Shaping a nanobody against a SnoaL-like domain-containing protein

A phenylalanine on a loop of the target, a SnoaL-like domain-containing protein, sits between a helix and a group of strands, and a nanobody is modelled against this spot. Every structure and binding outcome described here is a computer prediction, not a measurement.

Target sequence: MTASTLADQYFATWNAADADRRAELIASTWTADATFQDPSFEATGPDELNKLIGAAQQLFPGLSFVRVGNIDEHHGYLRWTWHLKAEGQEPVAGGTDIVILAADGKIQKLIGFHDFAPAH

Starting nanobody: QVQLQESGGGLVQPGGSLRLSCAASGYTTGIVVSNWVRQAPGEGREWVSGIEIFFGLRYYADSVKGRFTIARDNVKNTLYLLMDSLKSDDTAVYYCARTGVGDDGTLEIAYWGQGTQVTVSS

This is the structural model for those sequences.
Amino acid sequence: MTASTLADQYFATWNAADADRRAELIASTWTADATFQDPSFEATGPDELNKLIGAAQQLFPGLSFVRVGNIDEHHGYLRWTWHLKAEGQEPVAGGTDIVILAADGKIQKLIGFHDFAPAH
Amino acid sequence: QVQLQESGGGLVQPGGSLRLSCAASGYTTGIVVSNWVRQAPGEGREWVSGIEIFFGLRYYADSVKGRFTIARDNVKNTLYLLMDSLKSDDTAVYYCARTGVGDDGTLEIAYWGQGTQVTVSS
């Protein structure tokens, strides 16, 4: 699986409204024991991840997570940048993720950082 | 298991100000929004304000926008509601509440405080 294909599946997961569809995407994208950690939250395994993503969608209706720029890759690590935005609008948040791949090319660990968030 | 305790309510004149506090103790997992909710006499509960966990975005009901400010102190694990320009129809019991993700994936309030009375009267 190419880095571009993996990133497409990852962001499709965050933007998929149907929980069963997200579960399918997670199974094809993440290892069963994978972890997600960012400044505010963490999830271990597919069920926790699906609930996290579903909660984000309910809290940010009309917004999508969109990858911006290139994907950097070396030694089984990926780095990519994303924005949270409505179509045609300025992004309300953005971040950078470090992705650690398993031997089969699935995500074993994702470590996220926020680059900017909405003003209060 | 989390316990929530409100304080700072009282009697105030119209146009006055109050600061409510909500101290949390115990562990909170799966919580995605910290909220204030109020219930006026003889009425249902009305959501007032919230802070979501992902980015710290703050939300306000239209009835309180520009007058109320929600804030959070993560070190003290305390949620605040700063209420300015109070009106008689702000009279209510104010609850802090935590929204979690239910087993079916819907967002629902999982924990409630005991409430603190705010009375705005001349």

Residues are numbered sequentially along each chain, not by an antibody scheme. The loop phenylalanine is target F60, and the binder's CDR2 loop surrounds it with E52, F54, F55 and L57. CDR1 rests on target L59, while CDR3 lies along the same helix at K51, A55, Q58 and L59. Each mutant is made from and compared with the best design so far, called the reference.

What happens when the swap L57F puts an aromatic ring in place of a CDR2 leucine?

Result: Predicted affinity is higher, and the mutant becomes the reference. The leucine lies against target F60 and P118. Phenylalanine keeps both and also reaches V92, so the larger side chain probably covers this nonpolar patch more fully.

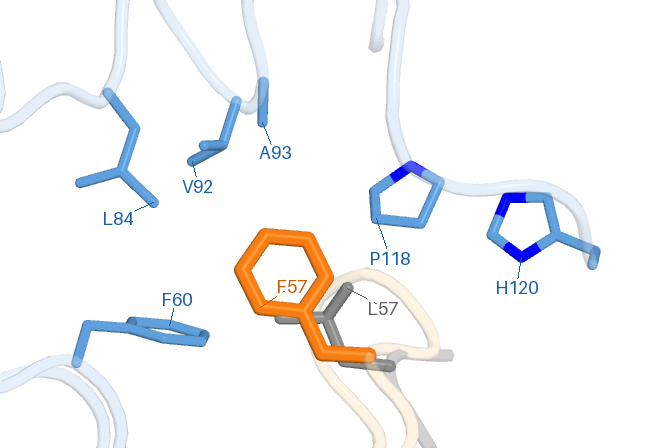
L57F, with the old side chain in gray, the new one in orange, and target residues including F60, V92 and P118 in blue. The close-ups each come from a single predicted structure, whose polar contacts are dashed; the text follows the consensus of the predictions, so the two can differ.

Does V101I, which adds one carbon to a CDR3 side chain, make a difference?

Result: The mutant is level with the reference by the score and is set aside. Valine touches target K51, and isoleucine adds A55. A new contact does not always bring a gain.

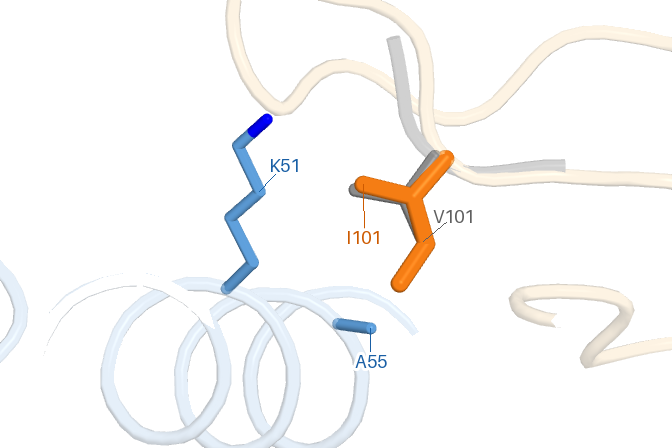
V101I beside target K51 and A55.

How does the binder fare with V33I in CDR1, R58K in CDR2 and D103P in CDR3?

Result: It is predicted to bind worse. Position 33 still meets target L59, and position 58 still grazes target H120, but proline removes the salt bridge from binder D103 to target K51. Binder V32 also leaves target L59, while binder E52 gains it and F54 gains target F41. The lost charge pair is a plausible cause, though none of these swaps is tested alone.

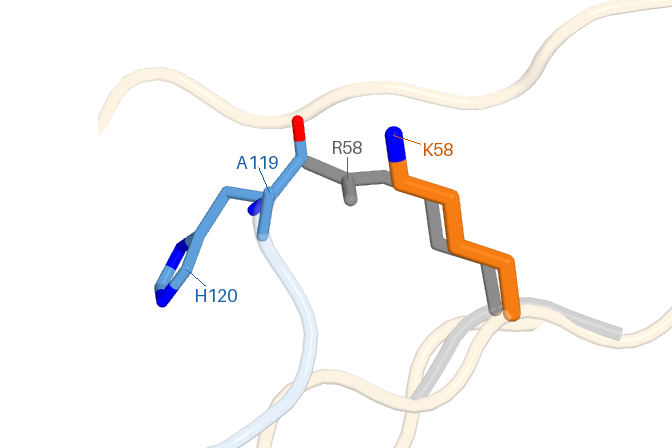
R58K near target A119 and H120.

What if that CDR2 arginine alone becomes a small, neutral threonine, R58T?

Result: Predicted affinity is about the same, and the reference stands. Arginine only brushes target H120, and threonine has no lasting contact, which suggests that this touch contributes little.

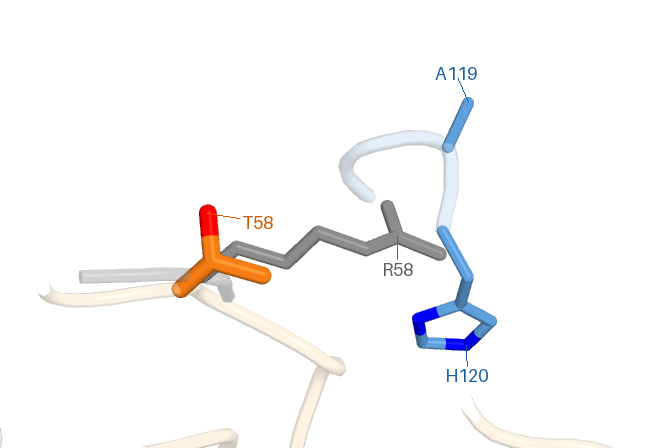
R58T near target A119 and H120.

What does threonine do in CDR1, as V33T?

Result: This mutant is inferior by the score. Both side chains contact target L59, and binder E52 now does too. Threonine has nearly the shape of valine but trades a methyl for a hydroxyl, probably a poorer partner for a leucine.

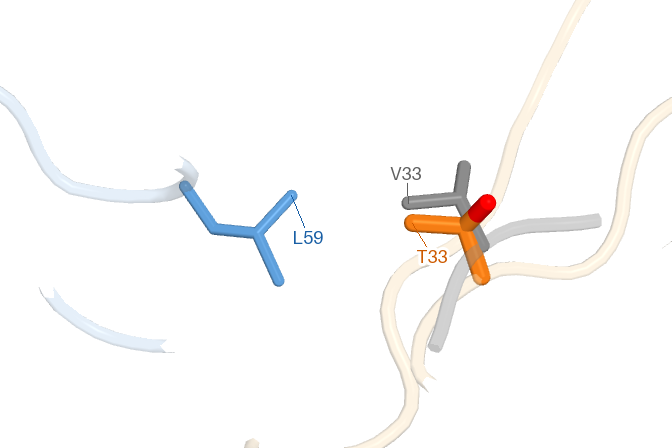
V33T beside target L59.

How does F57M in CDR2 combine with two acidic swaps in CDR3, T99E and A110D?

Result: Predicted affinity is lower. Methionine holds target F60 and P118 but gives up V92. Binder V32 loses target L59, while F55 picks up target P118. Positions 99 and 110 have no stable target contact before or after. Losing the ring's reach would fit the L57F result, but the added charges could also affect the shape of CDR3.

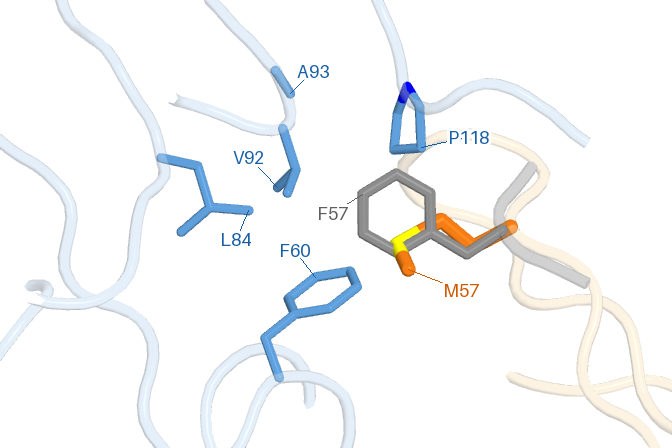
F57M among target F60, L84, V92, A93 and P118.

What follows from giving a CDR1 glycine a polar side chain, G30N?

Result: The mutant is predicted to bind about as well, and is not carried forward. Neither residue settles against the target, so the amide appears to have no partner there.

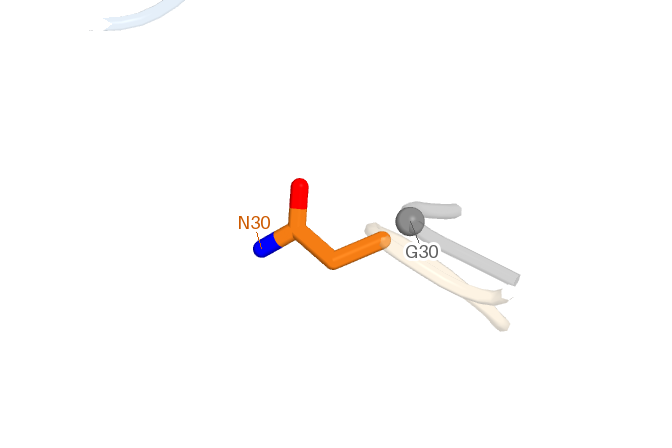
G30N, with no target residue close enough to draw.

And if a CDR3 glycine receives a large ring, G102F?

Result: The score is essentially unchanged, so glycine stays. Both residues merely skim target K51. Hydrophobic bulk seems to offer little without a surface to bury it against.

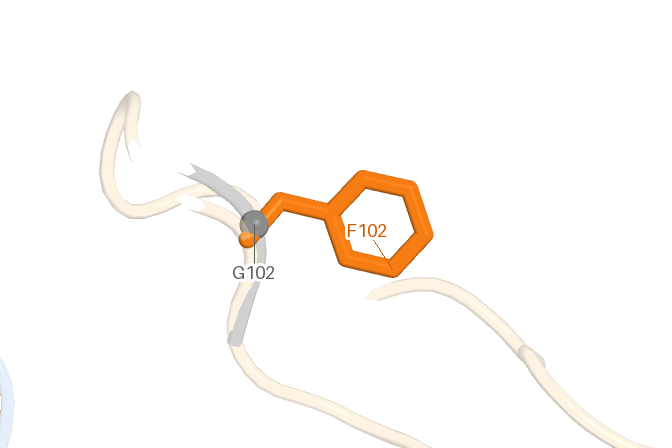
G102F, with no target residue near enough to show.

What comes of F54R and F57Y in CDR2 together with L107D in CDR3?

Result: The mutant is predicted to bind far worse. In the reference, binder F54 nestles among target L52, A55, A56, L59 and F60, F57 covers target F60, V92 and P118, and L107 lies on target A55, Q58 and L59. The mutant cannot be placed reliably, so its contacts are unknown. Putting charges on this largely nonpolar surface is a likely cause, but the blame cannot be divided among the swaps.

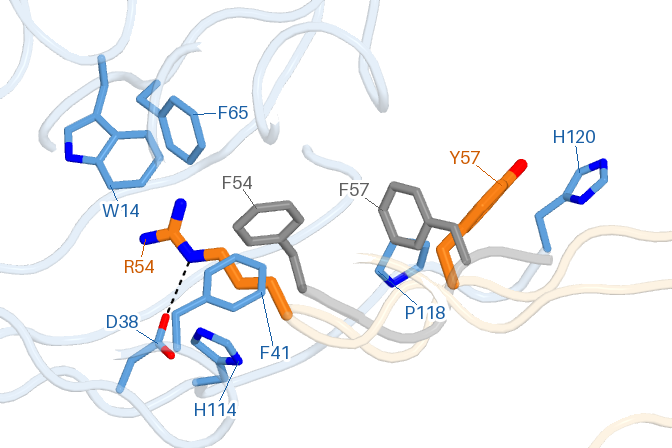
F54R and F57Y, with target residues including F41, F65, H114 and P118.

Suppose one CDR2 ring is exchanged for another, F55H. What then?

Result: Predicted affinity is much lower. Phenylalanine sits in a pocket of target F60, W82, L84, A93, H114 and A117. Histidine retains only F60, W82 and H114. It hydrogen bonds to target H114, as does the backbone of binder F54, yet these bonds apparently cannot repay the lost nonpolar packing.

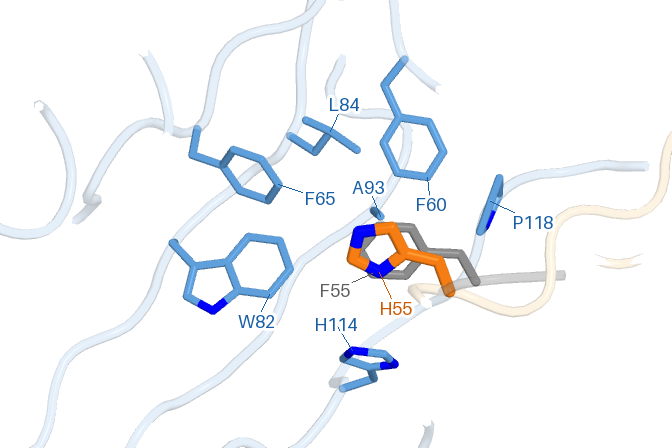
F55H among target F60, W82, L84, A93 and H114.

How does a long, flexible arginine do in the same place, as F55R?

Result: It is far inferior by the score, and no trustworthy binding arrangement emerges. Taken with F55H, this suggests that the pocket around target W82 and L84 favors a nonpolar ring over a polar or charged group.

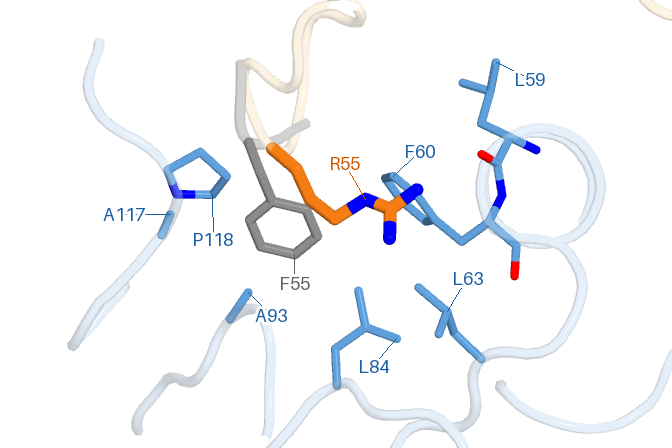
F55R laid onto the reference's pose, with target residues including F60, L84, A93 and A117.

What about F54L, which replaces a CDR2 ring with another hydrophobic side chain?

Result: Predicted affinity is far lower. Leucine keeps the backbone hydrogen bond to target S40 and the contacts with A56, L59 and F60, and it adds F41. However, it misses target L52 and A55, and binder V33 comes away from target L59. Hydrophobicity alone seems insufficient here, as the broad ring may be needed to span the helix face.

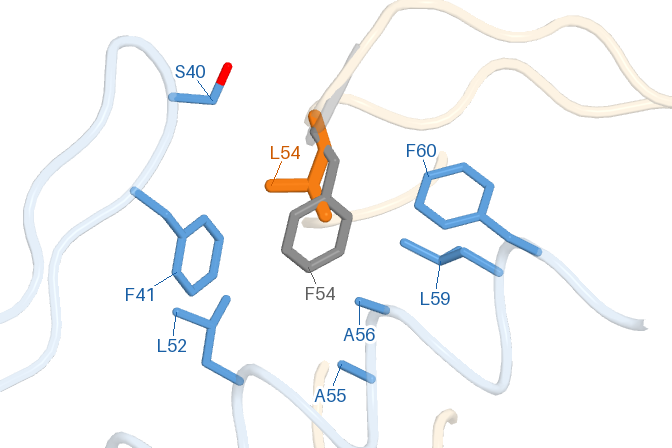
F54L among target S40, F41, L52, A55, A56, L59 and F60.

Does it matter where a CDR2 side chain branches, as in I53L?

Result: The mutant is superior by the score and becomes the reference, now carrying L57F and I53L. Either residue makes a backbone hydrogen bond to target S40, and the differences appear elsewhere. Binder V32 and F54 gain target F41, F54 loses its own backbone bond to target S40, and F55 trades target A117 for F65. Moving the branch away from the backbone may let the neighboring rings settle more snugly.

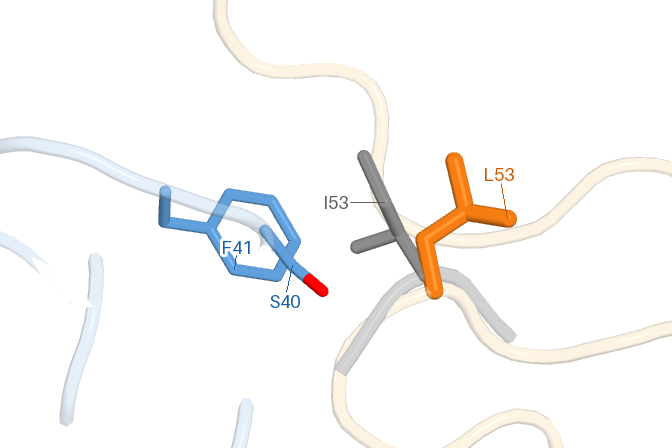
I53L beside target S40 and F41.

What is the effect of shortening an acidic CDR2 side chain, E52D?

Result: Predicted affinity barely moves, and the reference is retained. Aspartate rests on target F60 just as glutamate does. The salt bridge between binder D103 and target K51 disappears, which cautions against blaming that bridge alone for the earlier mutant containing D103P.

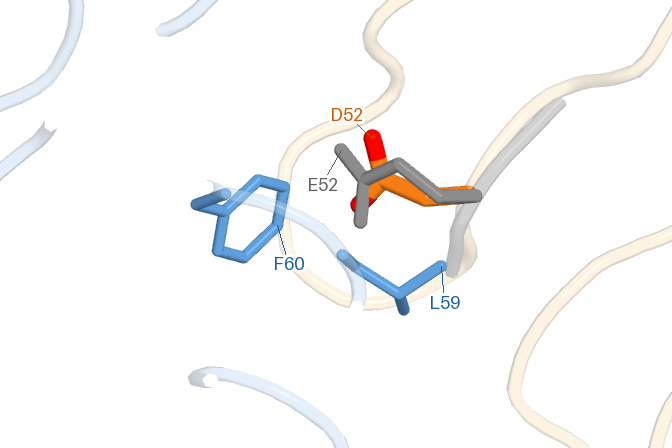
E52D beside target L59 and F60.

How does F54L in CDR2 behave on this reference, joined by D103Y and L107Q in CDR3?

Result: The combination is predicted to bind much worse, and its position on the target is too uncertain to interpret. The swaps remove the F54 ring, the charge that pairs with target K51, and the leucine lying on target A55, Q58 and L59. Given its earlier showing, F54L could be enough to explain the drop, leaving the cost of the others unknown.

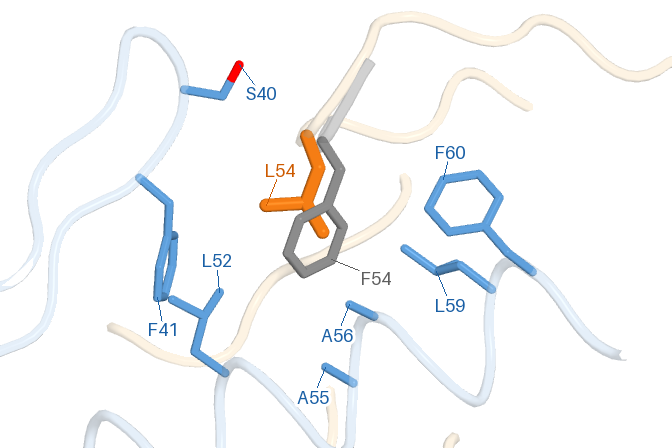
F54L with target residues including F41, L52, A55, L59 and F60.

What happens when E52D in CDR2 and V101I in CDR3 return together, along with a further CDR3 swap, T106L?

Result: This mutant is predicted to bind better, and all three swaps enter the reference. Binder D52 stays on target F60, I101 presses against target K51 and A55 where valine only grazes them, and position 106 still just brushes target Q58. Binder D103 exchanges its salt bridge with target K51 for a backbone hydrogen bond, and L107 gains one to target Q58. CDR3 may therefore sit closer along the helix. No single swap earns the credit, since E52D and V101I each change little alone and T106L is never tried separately.

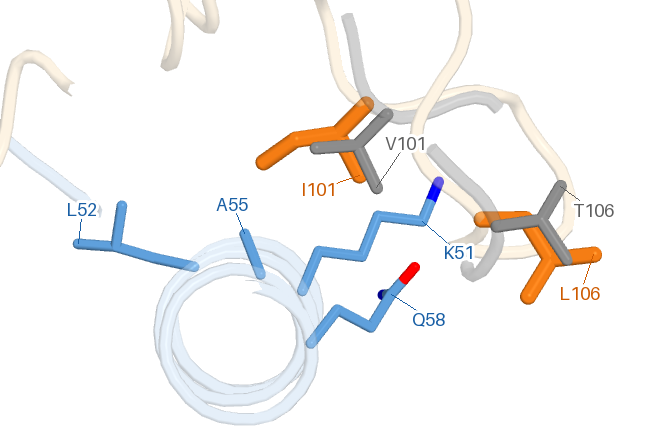
V101I and T106L along target K51, L52, A55 and Q58.

What does another aromatic ring in CDR2 bring, through D52F?

Result: By the score, the mutant is far inferior. The ring keeps the aspartate's contact with target F60 and adds L59, but binder F55 loses target F65. Since glutamate and aspartate both suit this position, the bulkier ring may crowd the loop and shift F55 in its pocket. Losing the charge could also matter.

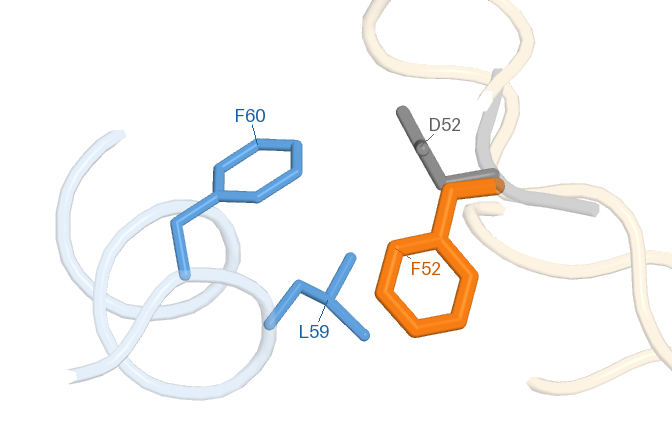
D52F beside target L59 and F60.

The best design overall carries E52D, I53L, L57F, V101I and T106L. Its predicted affinity is far higher than that of the starting nanobody, and its interface is modelled with confidence.

Final nanobody: QVQLQESGGGLVQPGGSLRLSCAASGYTTGIVVSNWVRQAPGEGREWVSGIDLFFGFRYYADSVKGRFTIARDNVKNTLYLLMDSLKSDDTAVYYCARTGIGDDGLLEIAYWGQGTQVTVSS

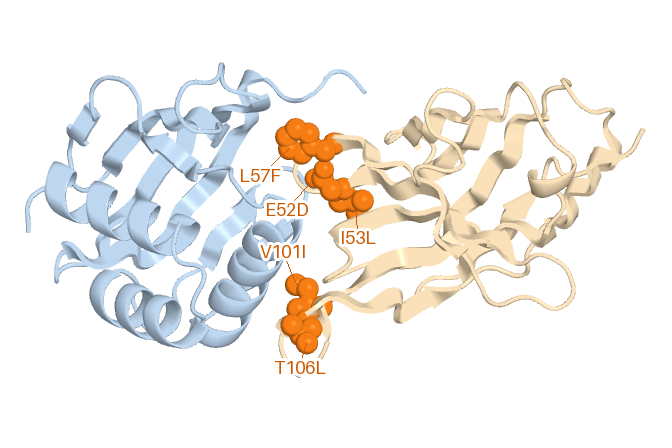
The whole final complex, with the target in pale blue, the binder in pale orange, and side chains that differ from the start as orange spheres.

For this target, the predictions favor a binder whose CDR2 gathers phenylalanines around target F60. Binder F54 spans the helix face and reaches target F41, F55 fills the pocket lined by target F65, W82, L84, A93 and H114, and F57 extends to target V92 and P118. Beside these rings, leucine is preferred to isoleucine at binder position 53, and an acidic residue suits position 52.

Along the target helix, the favored binder offers nonpolar side chains at V32, V33, I101 and L107, supported by backbone hydrogen bonds from CDR3 to target K51 and Q58. Binder positions 30, 58 and 102 appear tolerant of the single swaps tried. The predictions argue against a smaller side chain at binder position 54, a polar or charged one at 55, a hydroxyl at 33 and a bulky ring at 52, even when the swap brings a new contact or hydrogen bond.